Student: The target is a DUF6916 domain-containing protein from Mesorhizobium: MASVSDFEQGQTFTIEAGGRQIPLELSAVKPIAASPRPGGGFSLLFKGPRDIALPQATYLFTGESGSHEIFIVPVAADATGRLYEAVFN

The starting nanobody, numbered sequentially, is: QVQLVESGGGLVQAGGSLRLSCGASGTIVSLQSMGWYRQASGKQRELVASIFADGDIYYADSVKGRFTISRDNAKNTVYLQMNSLKPEDTAVYYCKAGTYRRGDYTSYWGQGTQVTVSS

Folding the sequences together gives this model.
């Protein structure tokens, strides 16, 4: 369902987790080399609030142009937020 | 560039154990995490366990208490001890390394090793 063309760096999405609306910013869209996925594989990096730790799970990401169910994995954190990765391979 | 080499997969009966190894080489100075993902046929690739540079460890709920991740810093190698294996653990297991510097996160993946758990 999801295509790399559905995503552009800088987009903001909202997910609902634990009864809360949580903003996530799409901070990077990266190609994946040598992927068997038709059209090529890609990964997404999302940045969310530092004070909210999302477990790996599928969430409904709602953006300005529609919604996507995306499985994310927490991968890093710094003083400004937490990073989550979605892999479409 | 980081290169990852996994080993240790195979066929095992339910209730058995396996130990996976993954060695990292190359430009490892920004290495922030190493860990294991798995992908069963027809499913998305999911995190199994990660160990971070600061020593923090993360496990998926489905493997807590059964799997143990550990690291040998002298060899830049991470291990996954998988005990009490279930048929549901059958998947290709991928080593993954993440580098993170100045907001730049990059993922590196191994080629995968098959783990098959028979009932």
């Amino acid at each position: 369902m999801a295509s790399v063309s559905d995503f552009e760096q800088g987009q903001t999405f909202t997910i609902e987790a634990g009864g809360r609306q949580i903003p996530l910013e799409l901070s990077a869209v990266k190609p994946i080399a040598a992927s068997p996925r038709p059209g090529g594989g890609f990964s997404l990096l999302f940045k969310g609030p530092r004070d909210i730790a999302l477990p790996q799970a599928t969430y409904l990401f709602t953006g300005e142009s529609g919604s996507h169910e995306i499985f994310i994995v927490p991968v890093a954190a710094d003083a400004t937020g937490r990073l989550y990765e979605a892999v479409f391979n | 560039q980081v290169q990852l080499v996994e080993s240790g997969g195979g066929l095992v009966q339910a209730g058995g154990s396996l130990r996976l190894s993954c060695g990292a080489s190359g430009t490892i100075v920004s290495l922030q995490s190493m860990g294991w993902y798995r992908q069963a046929s027809g499913k998305q690739r999911e995190l199994v366990a990660s160990i971070f540079a600061d020593g923090d460890i993360y496990y998926a709920d489905s493997v807590k208490g059964r799997f143990t991740i550990s690291r040998d810093n002298a060899k830049n190698t991470v291990y996954l001890q998988m005990n009490s294996l279930k048929p549901e653990d059958t998947a290709v297991y991928y080593c993954k390394a993440g580098t993170y510097r100045r907001g730049d996160y990059t993922s590196y993946w191994g080629q995968g090793t098959q783990v098959t758990v028979s009932s």

Every structure and binding effect discussed here is computed, with nothing measured.

What does S107T do to the binder?

Tutor: Predicted affinity decreases sharply. S107, in the binder's CDR3, hydrogen-bonds to the target's E85, but with threonine there is no reliable model of the complex. Threonine keeps the hydroxyl and adds a methyl group, so the position may have little room to spare. The starting design remains the baseline.

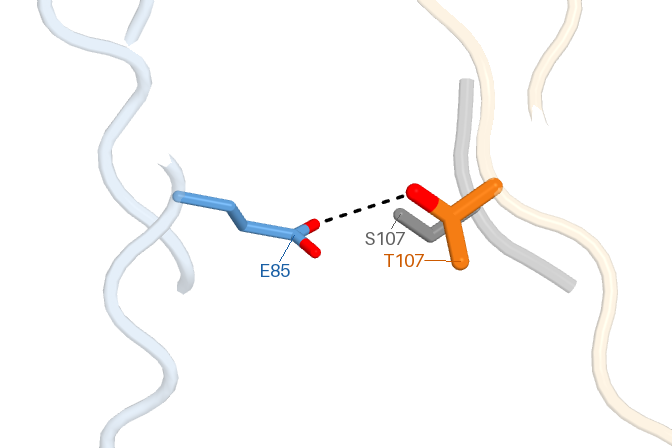
S107T beside the target's E85, with the old side chain in gray, the new one in orange and target residues in blue. These views use one predicted model apiece and draw its polar contacts as dashes; only those that persist from model to model count as bonds in the text.

Student: What about G98S with Y105F?

Tutor: The pair is predicted to impair binding. Both sit in CDR3, where position 98 makes no lasting target contact either way. Y105 lies against the target's L45, V75, A76 and L83, and its backbone hydrogen-bonds to K30. Phenylalanine, lacking only the hydroxyl, lets go of A76 and L83. That could explain the drop, though this variant cannot separate the substitutions.

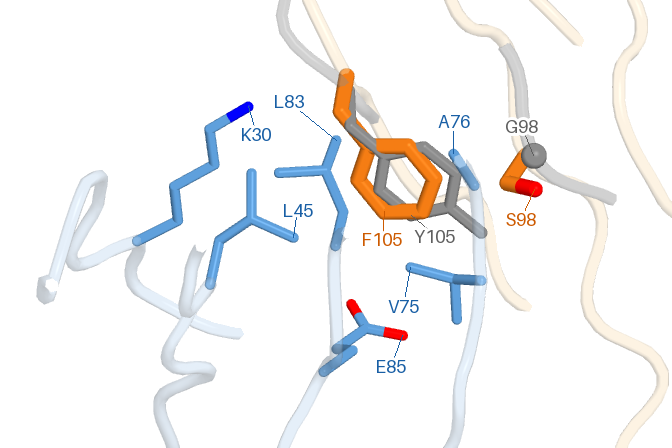
Y105F and G98S with the target's K30, L45, V75, A76, L83 and E85.

Student: And S33I together with Y100Q?

Tutor: Predicted affinity is lower. In CDR1, isoleucine rests on the target's V75, which serine only grazed. In CDR3, glutamine keeps Y100's hydrogen bond to the target's D78 and its packing on A76, but no longer packs against D78 or L83. A flexible amide probably covers that surface less well than a ring. Framework contacts also rearrange, so the cause is uncertain.

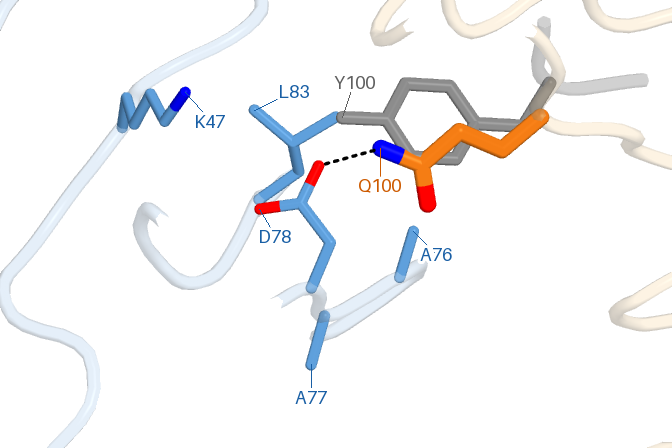
Y100Q near the target's K47, A76, A77, D78 and L83.

Student: How does S33L with Y105W compare?

Tutor: It is inferior by the score. Leucine, like serine, only brushes the target's V75. Tryptophan holds on to K30, L45 and V75 but gives up A76 and L83, just as phenylalanine did, and the binder's Q44 leaves the target's F71. A larger ring does not appear to reproduce tyrosine's fit.

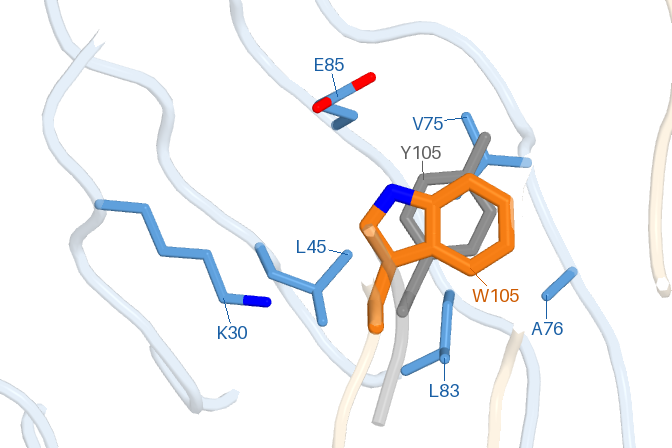
Y105W among the target's K30, L45, V75, A76, L83 and E85.

Student: What happens with S33Y and F52L?

Tutor: Predicted affinity is essentially unchanged. Both old residues only skimmed the target's V75. Now Y33 packs against it, and L52, in CDR2, meets both P74 and V75. The framework gains contacts with the target's F71, V87 and N89, but loses others, including Y37 on V73 and L47's backbone hydrogen bond to Q56. Gains and losses may cancel, and the baseline stays.

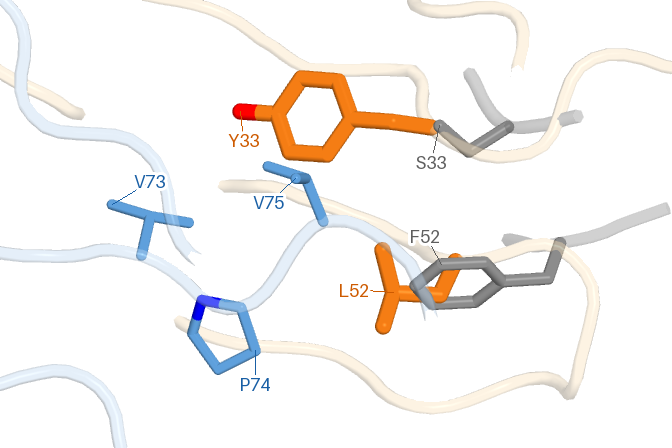
F52L and S33Y beside the target's V73, P74 and V75.

Student: Suppose the substitutions are Y58F and Y105P.

Tutor: They are predicted to impair binding severely, and no dependable pose emerges. Y58, in CDR2, had only glancing contact with the target's P55 and Q56. Proline at 105 seems the likelier cause, since it removes the aromatic ring, constrains the loop and has no backbone NH to donate.

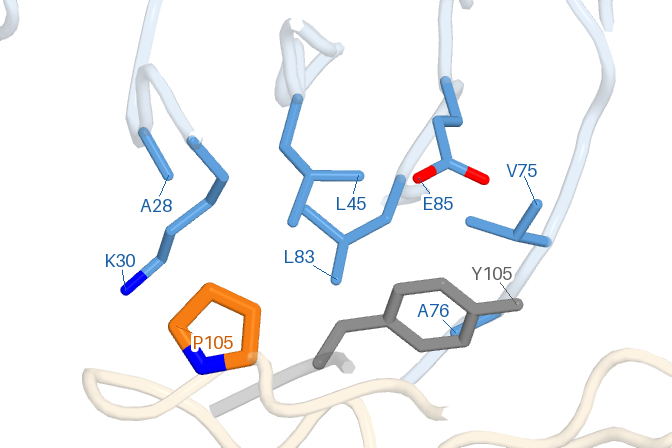
Y105P with target residues including K30, L45, V75, A76 and L83.

Student: And Y58R combined with S107R?

Tutor: Predicted affinity is far lower, and the binder cannot be placed with confidence. Arginine at 107 might seem a natural partner for the target's acidic E85, but it is much longer than serine, and the binder's K96 already forms a salt bridge there. Crowding is plausible, though Y58R could contribute too.

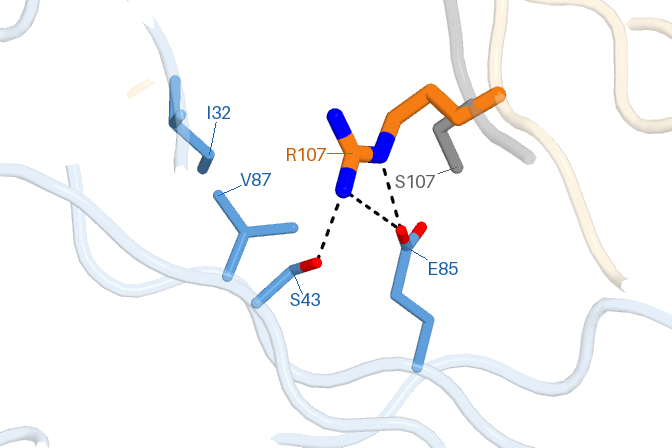
S107R near the target's I32, S43, E85 and V87.

Student: What do I28S and S30R do?

Tutor: Predicted affinity increases, and this variant becomes the baseline. Neither CDR1 position touches the target consistently, before or after. Elsewhere, the binder's L47 and F52 settle against the target's P74, and Y58 against P55, while the hydrogen bonds from Y100 to D78 and from S107 to E85 disappear. The effect may be indirect, through loop shape, and neither substitution can be credited alone.

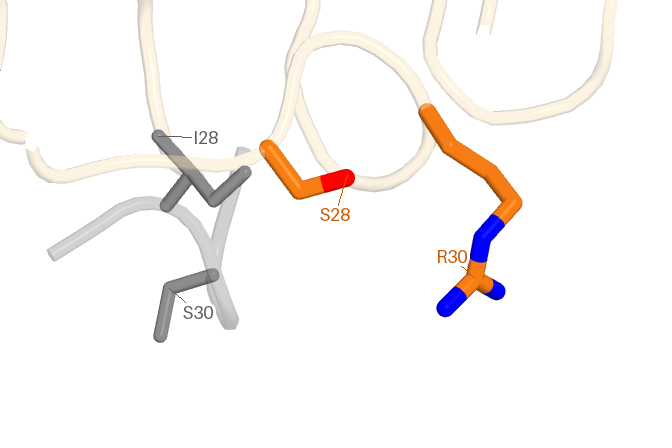
I28S and S30R, with the old binder overlaid on the new pose and no target residue near enough to draw.

Student: From that baseline, what about F52G with R101P?

Tutor: This variant is inferior by the score. F52 now lies across the target's P74, V75 and A76, and glycine gives all that up. Position 101 has no stable contact as either residue, but proline could reshape CDR3 right beside Y100. The pose moves, and the binder's L47 and Y58 lose contacts with the target's P74, P55 and Q56.

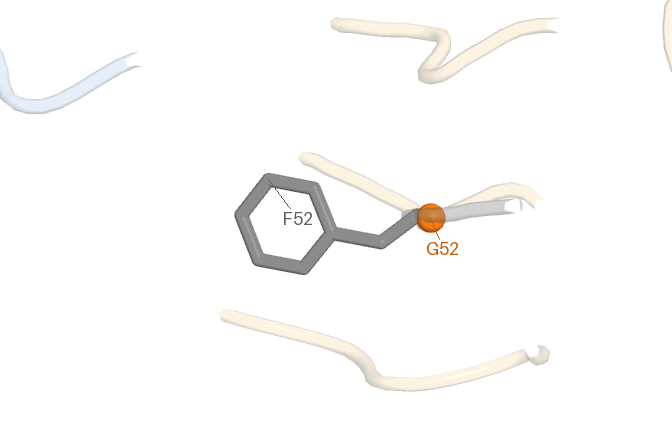
F52G, with the old binder superimposed on the new pose and no target residue within drawing range.

Student: And F52G with S33D?

Tutor: Together they are predicted to improve binding, and both enter the baseline. Glycine again abandons the target's P74, V75 and A76, the same L47 and Y58 contacts go, and D33 merely grazes V75. In return, the binder's framework R45 packs against the target's V87 and N89, and E46 against F71. So F52's ring appears dispensable, and the previous drop may reflect R101P or the absence of D33.

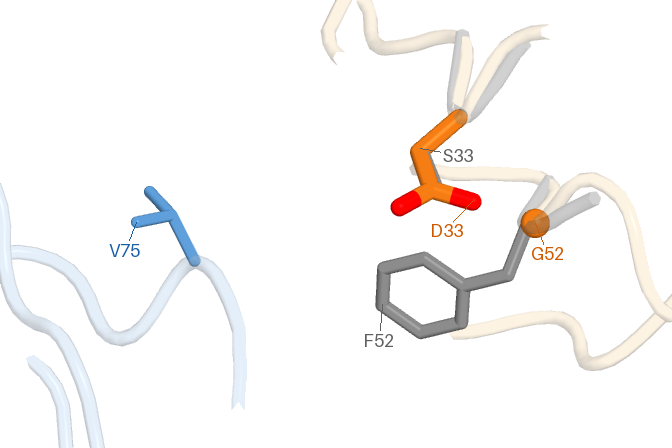
F52G and S33D near the target's V75, with the old binder overlaid on the new pose.

Student: What follows from Y105F with S107D?

Tutor: Predicted affinity decreases steeply. F105 leaves the target's L45, V75 and L83 and only brushes K30. In a shifted pose, D107 forms a salt bridge with K30, hydrogen-bonds to S43 and the backbone of P31 and A33, and packs against I32. However, it sits near the like-charged E85, while the binder's K96 approaches the target's K30. The new bonds seem not to repay the repulsion and lost packing.

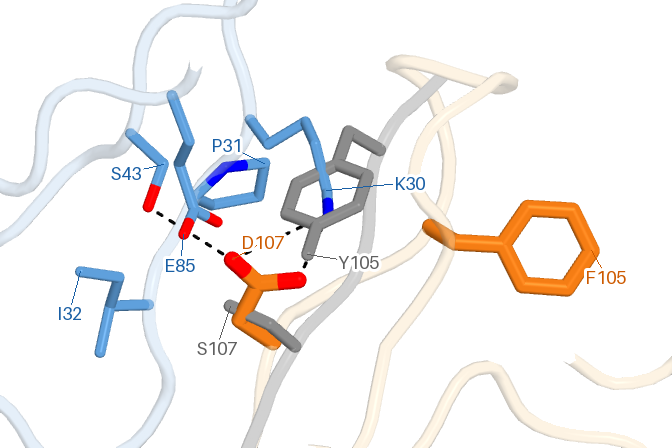
S107D and Y105F with the target's K30, P31, I32, S43 and E85, the old binder overlaid on the new pose.

Student: How do G52L and T106N fare?

Tutor: The variant is much inferior by the score. Leucine at 52 finds no lasting target contact, and asparagine at 106, in CDR3, skims the target's K30 as threonine did. The contacts do not explain this drop.

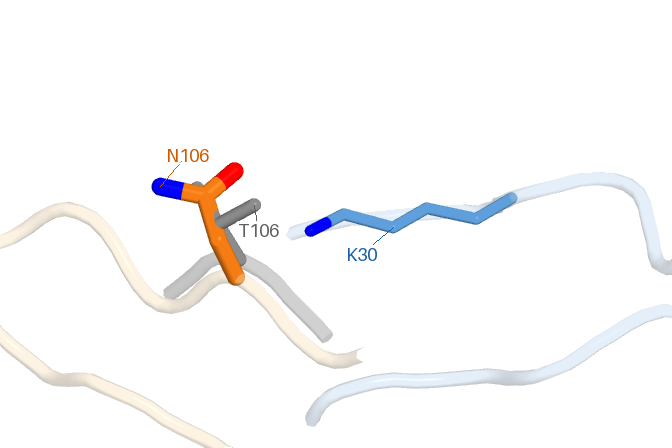
T106N beside the target's K30.

Student: What about Y100S with Y105W?

Tutor: Predicted affinity is much lower, with no trustworthy pose. In the baseline, Y100 covers the target's A76, A77, D78 and L83 and again hydrogen-bonds to D78. Serine is probably too short to do that, and Y105's fit against L45, V75 and L83 is altered at the same time.

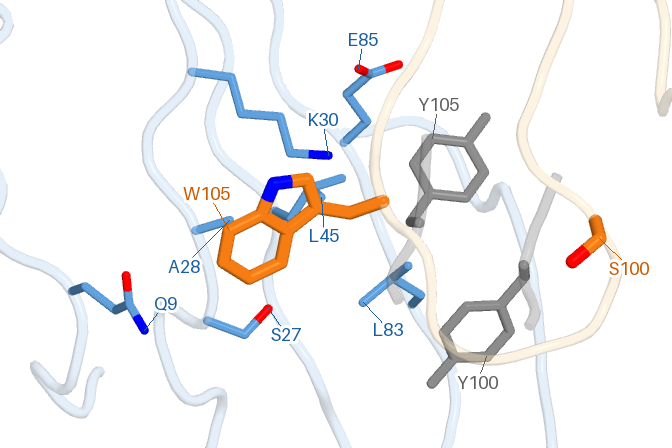
Y100S and Y105W overlaid on the baseline pose, with target residues including K30, L45, L83 and E85.

Student: And Y100W with Y105W?

Tutor: These are predicted to impair binding heavily, and the complex is again uncertain. Both positions remain aromatic, but tryptophan is bulkier and lacks the hydroxyl. Since both tyrosines meet the target's L83, two larger rings may not fit together.

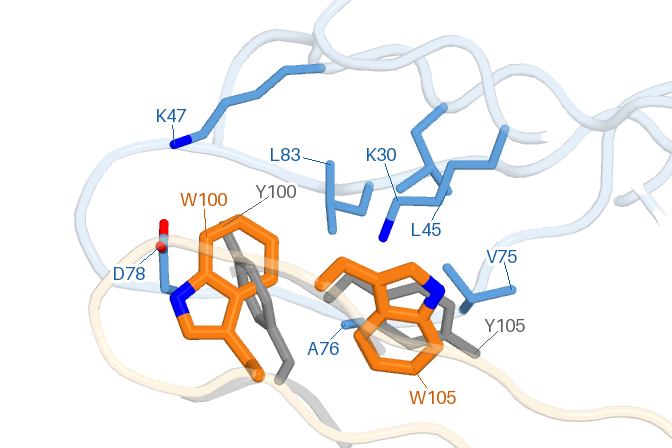
Y100W and Y105W with the target's K30, L45, K47, V75, A76, D78 and L83.

Student: What if they become Y100F and Y105L?

Tutor: Predicted affinity decreases greatly, leaving no credible pose. Phenylalanine has no hydroxyl to offer the target's D78, and leucine lacks a flat ring to lay over L45, V75 and L83. Hydrophobic character alone seems insufficient for this pair.

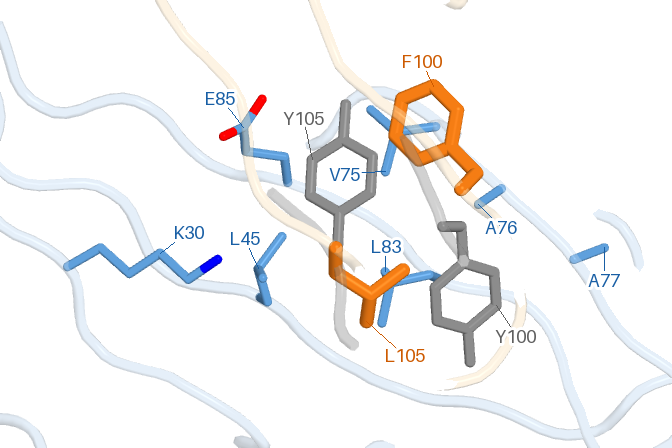
Y100F and Y105L overlaid on the baseline pose, with target residues including L45, V75, A76, A77 and L83.

Student: What does S107D do on its own?

Tutor: It is far inferior by the score, and no convincing complex forms. The baseline's S107 only lightly touches the target's E85, so a lost hydrogen bond is an unlikely explanation. More plausibly, aspartate is too large here or is repelled by E85.

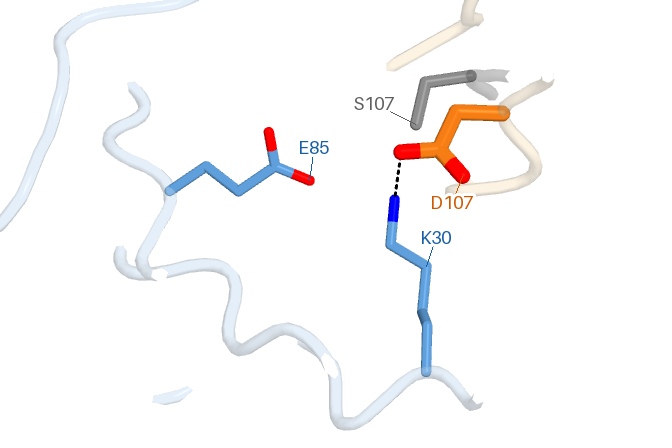
S107D with the target's K30 and E85.

Student: And D33N with Y105F?

Tutor: Predicted affinity is markedly lower. N33 grazes the target's V75 just as D33 did, though without the charge. F105 keeps the backbone hydrogen bond to K30 and the packing on L45 and V75, but loses L83. That loss recurs with phenylalanine, although D33N may share the responsibility.

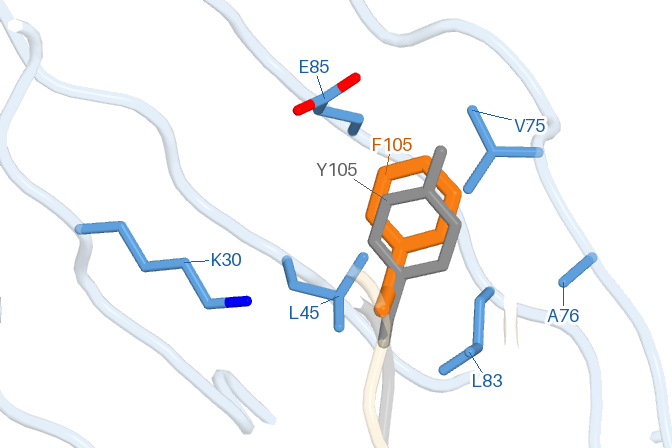
Y105F among the target's K30, L45, V75, A76, L83 and E85.

Student: How about Y105S with S107A?

Tutor: The combination is predicted to impair binding drastically, with no reliable placement of the binder. Serine cannot span the target's L45, V75 and L83 as tyrosine does, and alanine removes the hydroxyl near E85. The missing ring could suffice, so this says little about alanine itself.

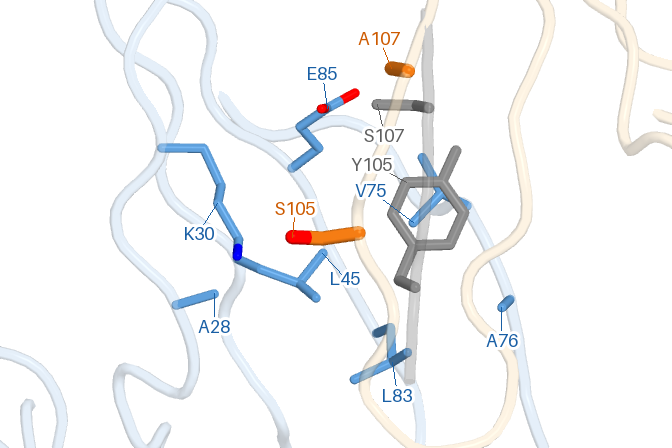
Y105S and S107A with target residues including K30, L45, V75, L83 and E85.

Student: What does G98S do on its own?

Tutor: Predicted affinity is higher, and the substitution is kept. Position 98 still makes no lasting target contact, but the binder's Y105 regains its packing on the target's A76. Serine is less flexible than glycine and may steady CDR3. This also points to Y105F as the trouble in their earlier pairing, although the baseline differed then.

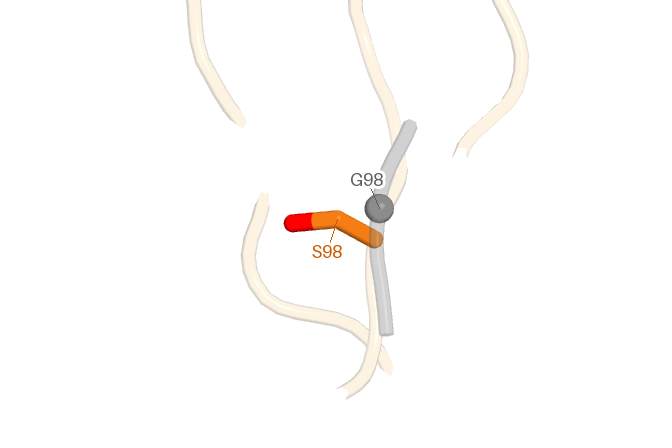
G98S, with no target residue close enough to draw.

Student: Which design is best overall?

Tutor: That one, carrying I28S, S30R, S33D, F52G and G98S. Its predicted affinity is far higher than the starting design's, and its interface is modelled with confidence.

Its sequence is: QVQLVESGGGLVQAGGSLRLSCGASGTSVRLQDMGWYRQASGKQRELVASIGADGDIYYADSVKGRFTISRDNAKNTVYLQMNSLKPEDTAVYYCKASTYRRGDYTSYWGQGTQVTVSS

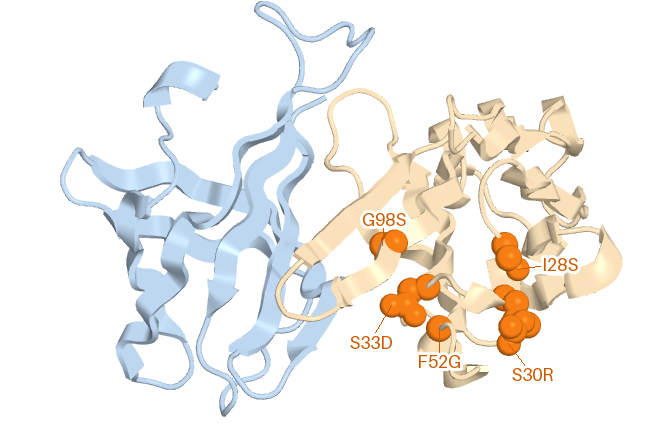
The whole final complex, with the target in pale blue, the binder in pale orange and side chains that differ from the start as orange spheres.

Student: So what does this target want from a binder?

Tutor: The predictions favor two CDR3 tyrosines: Y100 across the target's A76, A77, D78 and L83, with a hydrogen bond to D78, and Y105 on L45, V75, A76 and L83. Every variant replacing either fares worse, though each carries a second substitution. Near the target's E85, they favor K96 for a salt bridge and a small serine at 107.

The framework supplies the rest. The binder's Y37 and L47 meet the target's V73, Q44 and E46 meet F71, R45 meets V87 and N89, and W109 meets V87, while L47's backbone hydrogen-bonds to Q56.

The predicted gains come from positions with little or no final contact: S28 with R30, D33 with G52, and S98. The predictions argue for tuning such supporting positions, and against replacing the two tyrosines or putting extra bulk or charge at 107.